Designing an antibody Fv against a virion structural protein

Target, a virion structural protein of bacterial source: MVVRTEILSRPKGGLYNQFDEVEDVATTSAFVTALDIDLRAVRESVVIIHNVTAGDLDYQILANARDFSNIVAPTGTNDDDKGWVSLQSASIASGAIPAIETLSNPYTRMVIQIKHTTATTDVSIWHRGES

Starting heavy (HC) and light (LC) chains, each numbered sequentially: VH: QVQLVQSGAEVKKPGSSVKVSCKASGYTINNYALHWVRQAPGQGLEWIGYILVYYGKTEYNQKFKDKATITADESTNTAYMELSSLRSEDTAVYYCARLQTDENYWGQGTLVTVSS VL: DIQMTQSPSTLSASVGDRVTITCSASSSDSYLHWYQQKPGKAPKLLIYTDDELASGVPARFSGSGSGTEFTLTISSLQPDDFATYYCHQGYGDYYTFGQGTKVEVK

This is the structural model for those sequences.
Amino acid sequence: MVVRTEILSRPKGGLYNQFDEVEDVATTSAFVTALDIDLRAVRESVVIIHNVTAGDLDYQILANARDFSNIVAPTGTNDDDKGWVSLQSASIASGAIPAIETLSNPYTRMVIQIKHTTATTDVSIWHRGES
Amino acid sequence: QVQLVQSGAEVKKPGSSVKVSCKASGYTINNYALHWVRQAPGQGLEWIGYILVYYGKTEYNQKFKDKATITADESTNTAYMELSSLRSEDTAVYYCARLQTDENYWGQGTLVTVSS
Amino acid sequence: DIQMTQSPSTLSASVGDRVTITCSASSSDSYLHWYQQKPGKAPKLLIYTDDELASGVPARFSGSGSGTEFTLTISSLQPDDFATYYCHQGYGDYYTFGQGTKVEVK
């Protein structure tokens, strides 16, 4: 399940803030998109990924630089032909401290994908973007 | 090298309680879930519950929800399991374990014997 | 409630036999693990994530299956393999062991 929260804009020298969050998303044994993020107004991002169960978690962050209207969602097969590139891929052990990723974004769209590697897990992911 | 070292065997009377310790070395207990598993004499393994120390979260097998309390002391890198209102059927070996994809670490087990 | 059913409960075999143990899981989207336990010892991981051999485990052990049906196979039983075997699965916040299969000398 992918959840996108309201975009909150607060000027700070003309800067824009964007929030994208998902809570308690159950994983499967295959990568699925937990967050799908519109980066058209975002130049800097922080992503925080929480593994809140006892299973091990893999995540990957894919980004796309194509015109936003031409981007086709990743399916796990031939995604490089669709313009998706991997920015980060890592594991979070069960009960580990959150993963923190800071990103400079020349991209138009980003997805954060998750899967479990031992037992079904619940994942919470927070993204904050600035212009 | 990761090690889980448990407290020694206990003999208890019915109605009392016991607290089993599990001291971790070679890693910080904040960083991994820690499970408790029991095995009654001649019986199979039963999962009791786990703790996520960083998140302050515990989960229990429903069978043990009113029997077991799992806690941890981060400053001593030690987890605990307390069993209350002991009965003879609580006689078992109790294990702590860190269960990862291809890395598993088990304590040596703690025999708790409940007899009058 | 996650239910795991392991079969058989007890298996009598001779050295050299091919041994097959099955496990039925209640969910098709979780990985299954196999453990070996000898008397007086903590369980030892044999197979993780359905079919991957744990470090130091002899090649005569293999795991197979998918969905809800899984099999542990010992291709040629050795004296060291007389033990009790458990399947194990985690599912959300809950974890379960099968009831065990004792492999004993015929």
């Amino acid at each position: 399940m992918v959840v996108r929260t309201e975009i909150l804009s607060r000027p700070k020298g003309g800067l824009y803030n964007q929030f994208d969050e998902v809570e308690d998303v159950a994983t499967t044994s295959a990568f699925v998109t937990a967050l799908d993020i519109d980066l058209r107004a975002v130049r800097e991002s922080v992503v925080i990924i929480h593994n809140v169960t006892a299973g091990d978690l893999d995540y990957q962050i894919l980004a796309n630089a194509r015109d936003f209207s031409n981007i086709v969602a990743p399916t796990g097969t031939n995604d490089d032909d669709k313009g998706w590139v991997s920015l980060q891929s890592a594991s979070i052990a069960s009960g580990a401290i959150p993963a923190i990723e800071t990103l400079s974004n020349p991209y138009t769209r980003m997805v954060i994908q998750i899967k479990h590697t031992t037992a079904t897990t619940d994942v919470s992911i927070w993204h904050r973007g600035e212009s | 090298q990761v090690q889980l070292v448990q407290s020694g065997a206990e003999v208890k009377k019915p109605g009392s309680s016991v607290k089993v310790s599990c001291k971790a070395s070679g890693y910080t207990i904040n960083n991994y879930a820690l499970h408790w598993v029991r095995q009654a004499p001649g019986q199979g393994l039963e999962w009791i519950g786990y703790i996520l120390v960083y998140y302050g979260k515990t989960e229990y097998n429903q069978k043990f929800k009113d029997k077991a309390t799992i806690t941890a002391d981060e400053s001593t890198n030690t987890a605990y399991m307390e069993l209350s209102s002991l009965r003879s059927e609580d006689t078992a070996v109790y294990y702590c374990a860190r269960l990862q994809t291809d890395e598993n670490y088990w304590g040596q087990g703690t025999l708790v014997t409940v007899s009058s | 409630d996650i239910q795991m059913t392991q079969s058989p409960s007890t298996l009598s075999a001779s050295v050299g036999d091919r041994v097959t143990i099955t496990c039925s899981a209640s969910s098709s989207d979780s990985y299954l693990h196999w453990y070996q336990q000898k008397p007086g010892k903590a369980p030892k991981l044999l197979i993780y994530t359905d079919d991957e051999l744990a470090s130091g485990v002899p090649a005569r052990f293999s795991g197979s299956g998918s969905g809800t049906e899984f099999t542990l196979t010992i291709s040629s039983l050795q004296p060291d393999d007389f033990a009790t075997y458990y399947c194990h699965q985690g599912y959300g916040d809950y974890y379960t062991f099968g009831q065990g299969t004792k492999v004993e000398v015929k």

All structures and binding changes here are computed predictions rather than measurements.

1. Under HC p.Thr101Asn, LC p.Ser30Asn and LC p.Tyr31Pro, predicted binding to the target is better. In CDR-L1, the compact Pro31 gives up the tyrosine's contact with target Ser29 but reaches Ala119 while staying against His116 to Thr118, and Asn30 only grazes target Thr120. LC Thr49 gains a hydrogen bond to the target's Thr117 backbone. In CDR-H3, Asn101 loses the side-chain hydrogen bond to target Asp56 but keeps the backbone one. A closer fit of the light chain may explain the gain, and all three swaps enter the reference, the best design so far.

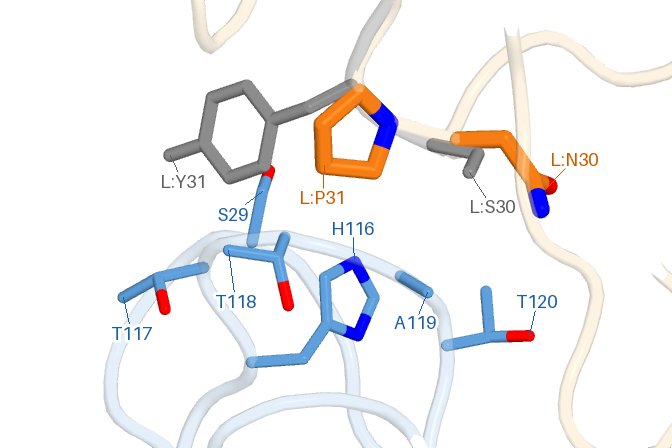
LC p.Tyr31Pro and p.Ser30Asn beside target Ser29 and His116 to Thr120, with old side chains gray, new ones orange and target residues blue. Only one of the repeated predictions is pictured each time, with dashes for its possible hydrogen bonds; a bond that most other predictions lack is treated as absent in the text.

2. Binding-wise, the variant with HC p.Tyr50His, HC p.Tyr55Arg and LC p.Asp29Arg is predicted to be severely impaired. The model cannot place it reliably on the target. In the reference, HC Tyr50 rests on target Ala54, HC Tyr55 on Val52, and LC Asp29 hydrogen-bonds to Ser29 and His116. Long, positively charged arginines may suit these sites poorly, though no single swap can be blamed.

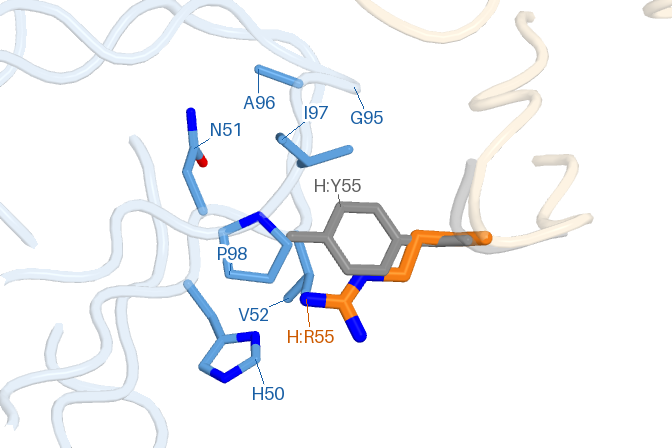
HC p.Tyr55Arg laid onto the reference pose, near target His50 to Val52 and Gly95 to Pro98.

3. When HC p.Tyr50Trp, p.Leu52Thr and p.Gln100Asn are introduced into the reference, modelled binding is improved. In CDR-H2, the broader ring of Trp50 covers target Thr53 as well as Ala54. Thr52 trades leucine's packing against target Val52 for a hydrogen bond to its backbone, while HC Lys57 loses its own bond there. In CDR-H3, Asn100 adds hydrogen bonds to target Asp56 and Ser94, where glutamine only lay against Asp56. These gains apparently outweigh lost backbone bonds to target Ala96 and Thr120, and the three swaps are carried forward together.

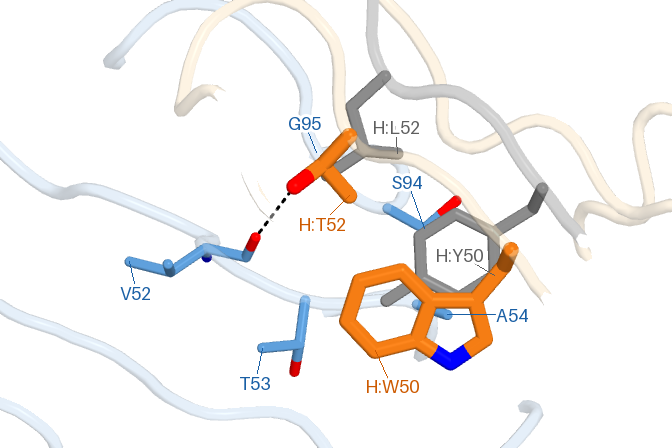
HC p.Leu52Thr and p.Tyr50Trp with target Val52 to Ala54, Ser94 and Gly95.

4. The combination of HC p.Ala33Ile, p.Thr52Asn and p.Asn100Ser appears, in the model, to impair binding greatly. Ile33 in CDR-H1 reaches target Gly95 but loses a hydrogen bond to Ser94. Asn52 keeps the bond to target Val52 without threonine's packing on Thr53 and Gly95, and the shorter Ser100 bonds to Asp56 but not Ser94. HC Tyr55 also loses its hold on target Asn51, Gly95 and Ala96. The branched isoleucine may crowd a close backbone approach, but its effect is not isolated.

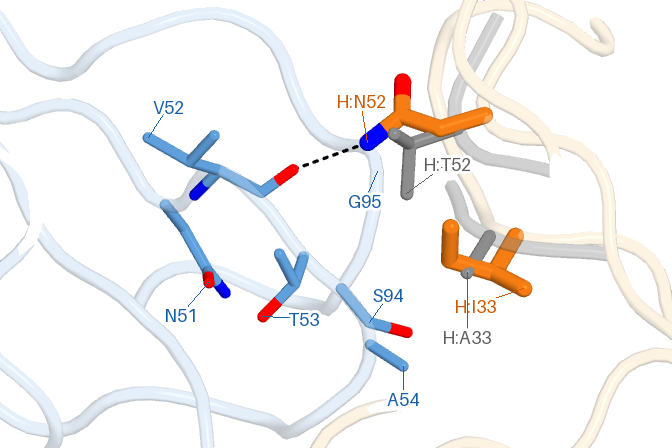
HC p.Ala33Ile and p.Thr52Asn with target Asn51 to Ala54, Ser94 and Gly95.

5. Computed scoring of HC p.Tyr54Trp, LC p.Tyr91Trp and LC p.Tyr95Asn places the variant far below the reference. No dependable binding pose emerges. In the reference, HC Tyr54 lies on target Ile97 and Pro98, LC Tyr91 just brushes Thr120, and LC Tyr95 in CDR-L3 covers Ala54 and Ala119 while bonding to the Ala54 backbone. Asparagine probably cannot span those alanines, and either tryptophan may be too bulky.

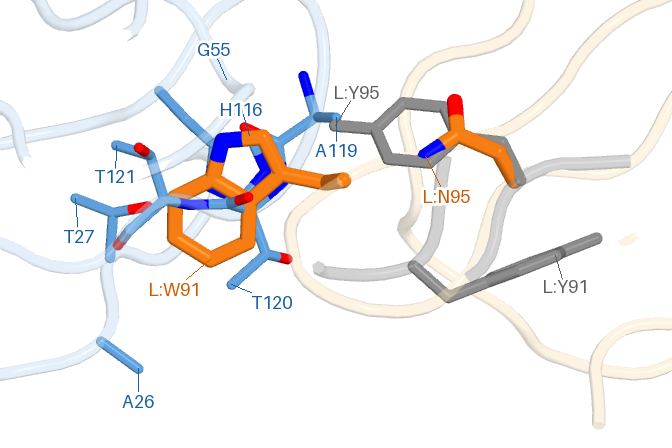
LC p.Tyr91Trp and p.Tyr95Asn laid onto the reference pose, near target Gly55, His116, Ala119 and Thr120.

6. Per the model, HC p.Lys57Trp probably lowers affinity for the target sharply. The flexible CDR-H2 lysine lies against target Thr53, whereas the rigid indole finds no lasting contact. HC Ala33 also loses a hydrogen bond to target Ser94, and HC Tyr55 its packing on His50. The bulk may unsettle the neighbouring loops, although these contacts only partly explain so large a drop.

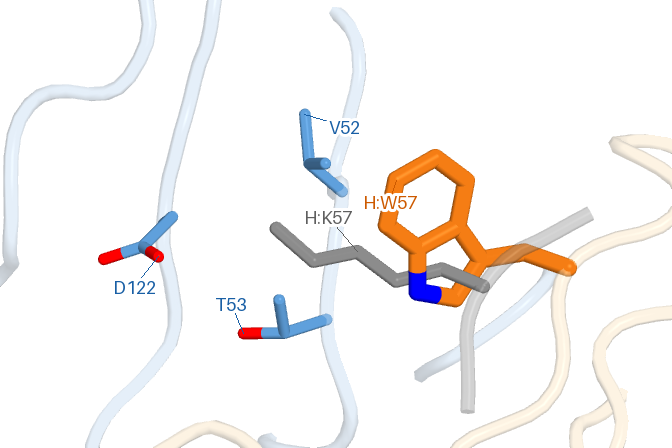
HC p.Lys57Trp with target Val52, Thr53 and Asp122.

7. Under HC p.Tyr54Phe, predicted binding is essentially unaffected. Phenylalanine sits on target Ile97 and Pro98 just as tyrosine does, suggesting that this nonpolar patch uses the ring and has little need of the hydroxyl. The reference keeps Tyr54.

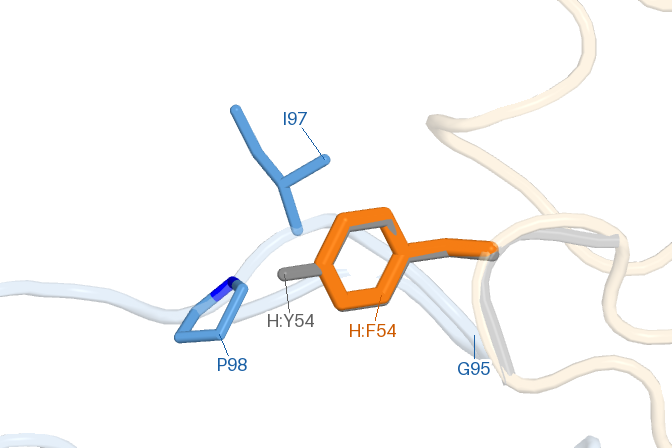
HC p.Tyr54Phe with target Gly95, Ile97 and Pro98.

8. Binding-wise, the HC p.Asn101Thr variant is predicted to be improved. The restored threonine gives up asparagine's packing on target Asp56 and Thr118, but regains the side-chain hydrogen bond to Asp56 and keeps the bond to Thr117. LC Asp29 also settles against target Thr28. A hydroxyl seems the better partner for the Asp56 carboxylate, which suggests that the first variant owed its gain to the light-chain swaps. Thr101 joins the reference.

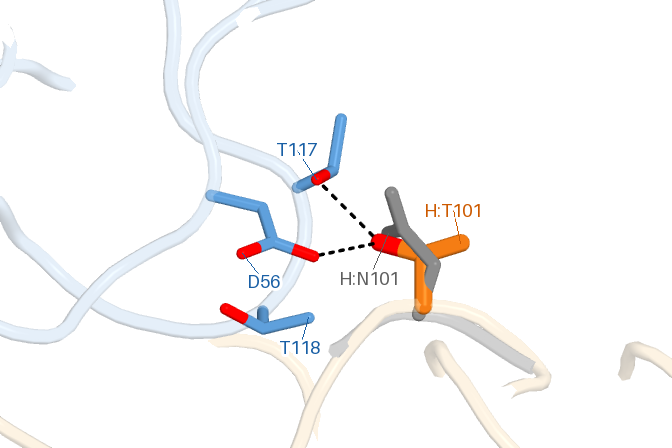
HC p.Asn101Thr with target Asp56, Thr117 and Thr118.

9. When LC p.Asp29Asn, p.Tyr91Thr and p.Tyr95Phe are introduced, modelled binding is weakened. Asn29 loses aspartate's packing on target Thr28 and its hydrogen bonds to Ser29 and His116. Phe95 still covers target Ala54 and Ala119 but has no hydroxyl for the Ala54 backbone, while Thr91 remains marginal. LC Asp93 also comes near the like-charged target Asp122. The lost hydrogen bonds are a likely cause, though their separate costs are unknown.

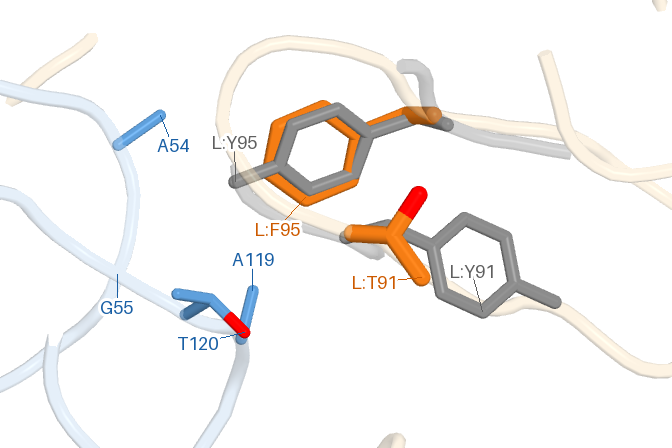
LC p.Tyr95Phe and p.Tyr91Thr with target Ala54, Gly55, Ala119 and Thr120.

10. Together, HC p.Ala33Tyr, HC p.Tyr55Leu and LC p.Asp29Lys appear to impair predicted binding severely. The model settles on no trustworthy complex. HC Ala33 normally pairs backbone to backbone with target Ser94, probably leaving little room for a ring. Leucine lacks the hydroxyl of HC Tyr55, which bonds to the target's Ala96 backbone, and lysine reverses the charge at LC 29 beside target Ser29. Any of these could contribute.

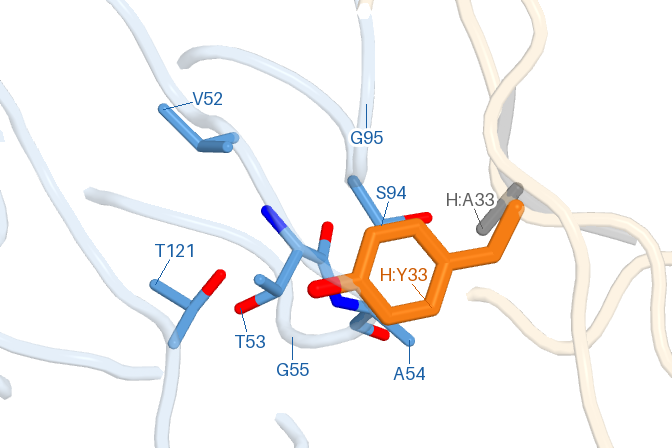
HC p.Ala33Tyr laid onto the reference pose, near target Val52 to Gly55, Ser94 and Gly95.

11. Computed scoring of LC p.Asn30Ser places it below the reference. Asn30 hydrogen-bonds to target Thr120 in the current reference, whereas the shorter serine only skims His116, Thr118 and Ala119. LC Tyr91 and Gly92 pick up contacts with Thr120, but these apparently do not make up for the amide's reach.

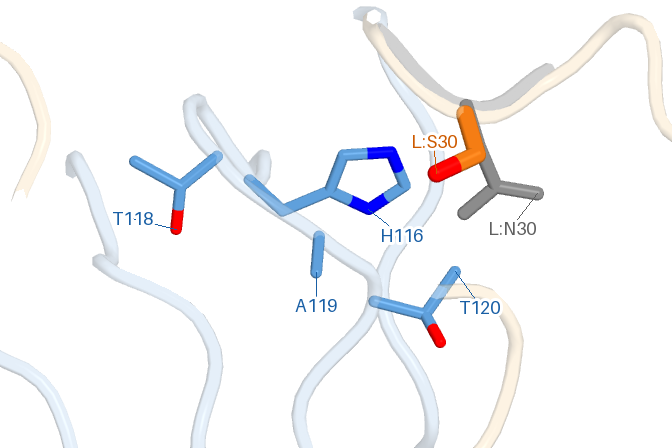
LC p.Asn30Ser with target His116 and Thr118 to Thr120.

12. Per the model, HC p.Thr101Ser probably lowers affinity. Serine keeps the hydrogen bonds to target Asp56 but loses the one to Thr117. Threonine's methyl group may orient the hydroxyl to serve both partners, which neither the serine nor the asparagine side chain manages.

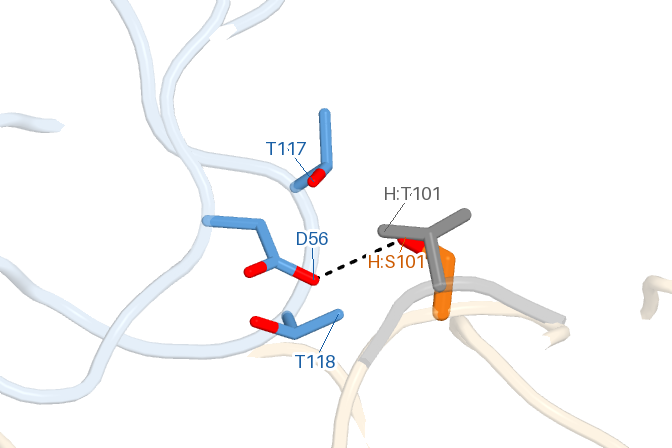
HC p.Thr101Ser with target Asp56, Thr117 and Thr118.

13. Under HC p.Asn31Ser, LC p.Asp29Glu and LC p.Gly90Lys, predicted binding is much worse. HC 31 stays peripheral either way. LC Glu29 keeps the charge and the bond to the target's Ser29 backbone, but loses the hydrogen bonds to the Ser29 side chain and His116. LC Lys90 adds packing on target Ala119 and hydrogen bonds to Thr120, so the contacts alone do not explain the size of the loss. Replacing glycine may strain CDR-L3.

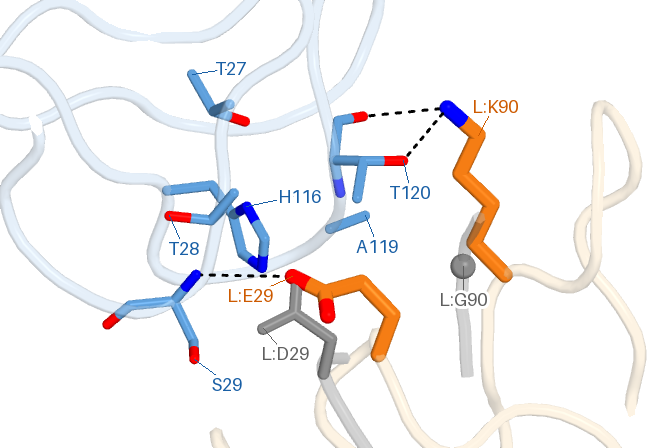
LC p.Asp29Glu and p.Gly90Lys with target Thr27 to Ser29, His116, Ala119 and Thr120.

14. Binding-wise, the HC p.Tyr32His variant is predicted to be about unchanged. Either ring rests on target Ala93, a small side chain that seems to need only modest cover from CDR-H1. The reference keeps Tyr32.

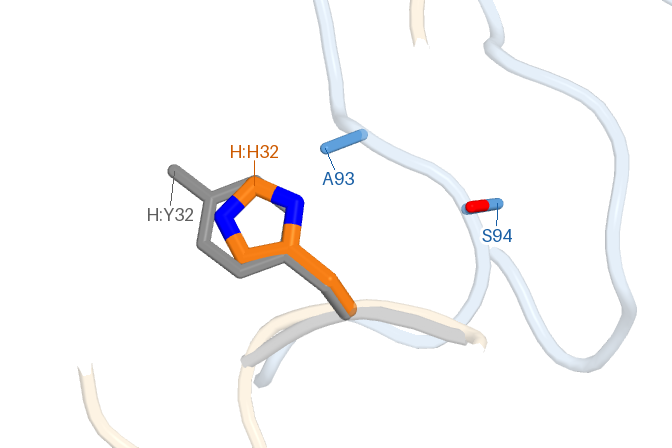
HC p.Tyr32His with target Ala93 and Ser94.

The best design is variant 8, which is predicted to bind far better than the start and has a confidently modelled interface. It carries HC p.Tyr50Trp, p.Leu52Thr and p.Gln100Asn, with LC p.Ser30Asn and p.Tyr31Pro.

Final sequences: VH: QVQLVQSGAEVKKPGSSVKVSCKASGYTINNYALHWVRQAPGQGLEWIGWITVYYGKTEYNQKFKDKATITADESTNTAYMELSSLRSEDTAVYYCARLNTDENYWGQGTLVTVSS VL: DIQMTQSPSTLSASVGDRVTITCSASSSDNPLHWYQQKPGKAPKLLIYTDDELASGVPARFSGSGSGTEFTLTISSLQPDDFATYYCHQGYGDYYTFGQGTKVEVK

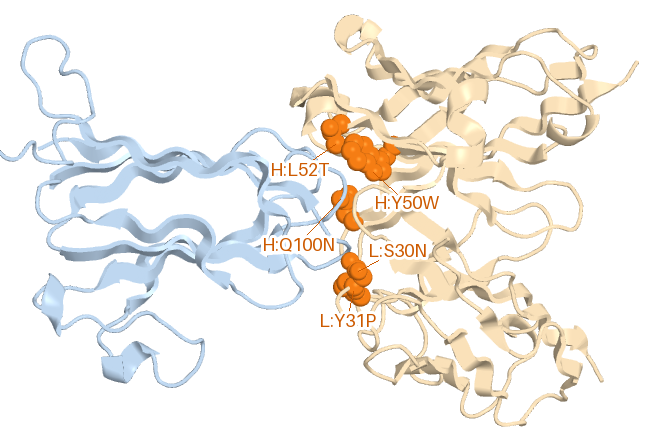
The whole final complex, with the target pale blue, the binder pale orange and side chains that differ from the start as orange spheres.

Against this largely loop-built site, the predictions favor short polar side chains placed to hydrogen-bond. Single swaps support threonine at HC 101, bridging target Asp56 and Thr117, and asparagine at LC 30, reaching target Thr120. Grouped swaps support HC Thr52 at the target's Val52 backbone, HC Asn100 between Asp56 and Ser94, and LC Asp29 at Ser29 and His116. They also point to compact residues, with HC Ala33 against target Ser94 and LC Pro31 against His116 and Thr118.

Rings are favored over the target's small or nonpolar side chains: HC Trp50 on Thr53 and Ala54, HC Tyr55 along His50 to Val52, and LC Tyr95 on Ala54 and Ala119. Both tyrosines also bond to target backbone. HC 54 accepts tyrosine or phenylalanine, and HC 32 tyrosine or histidine.

The predictions disfavor tryptophan in place of HC Lys57 and serine at HC 101 or LC 30. With less certainty, since these swaps come only in groups, they also disfavor bulk at HC 33 or LC 90, replacing LC Asp29, and giving up the tyrosines at HC 55 and LC 95.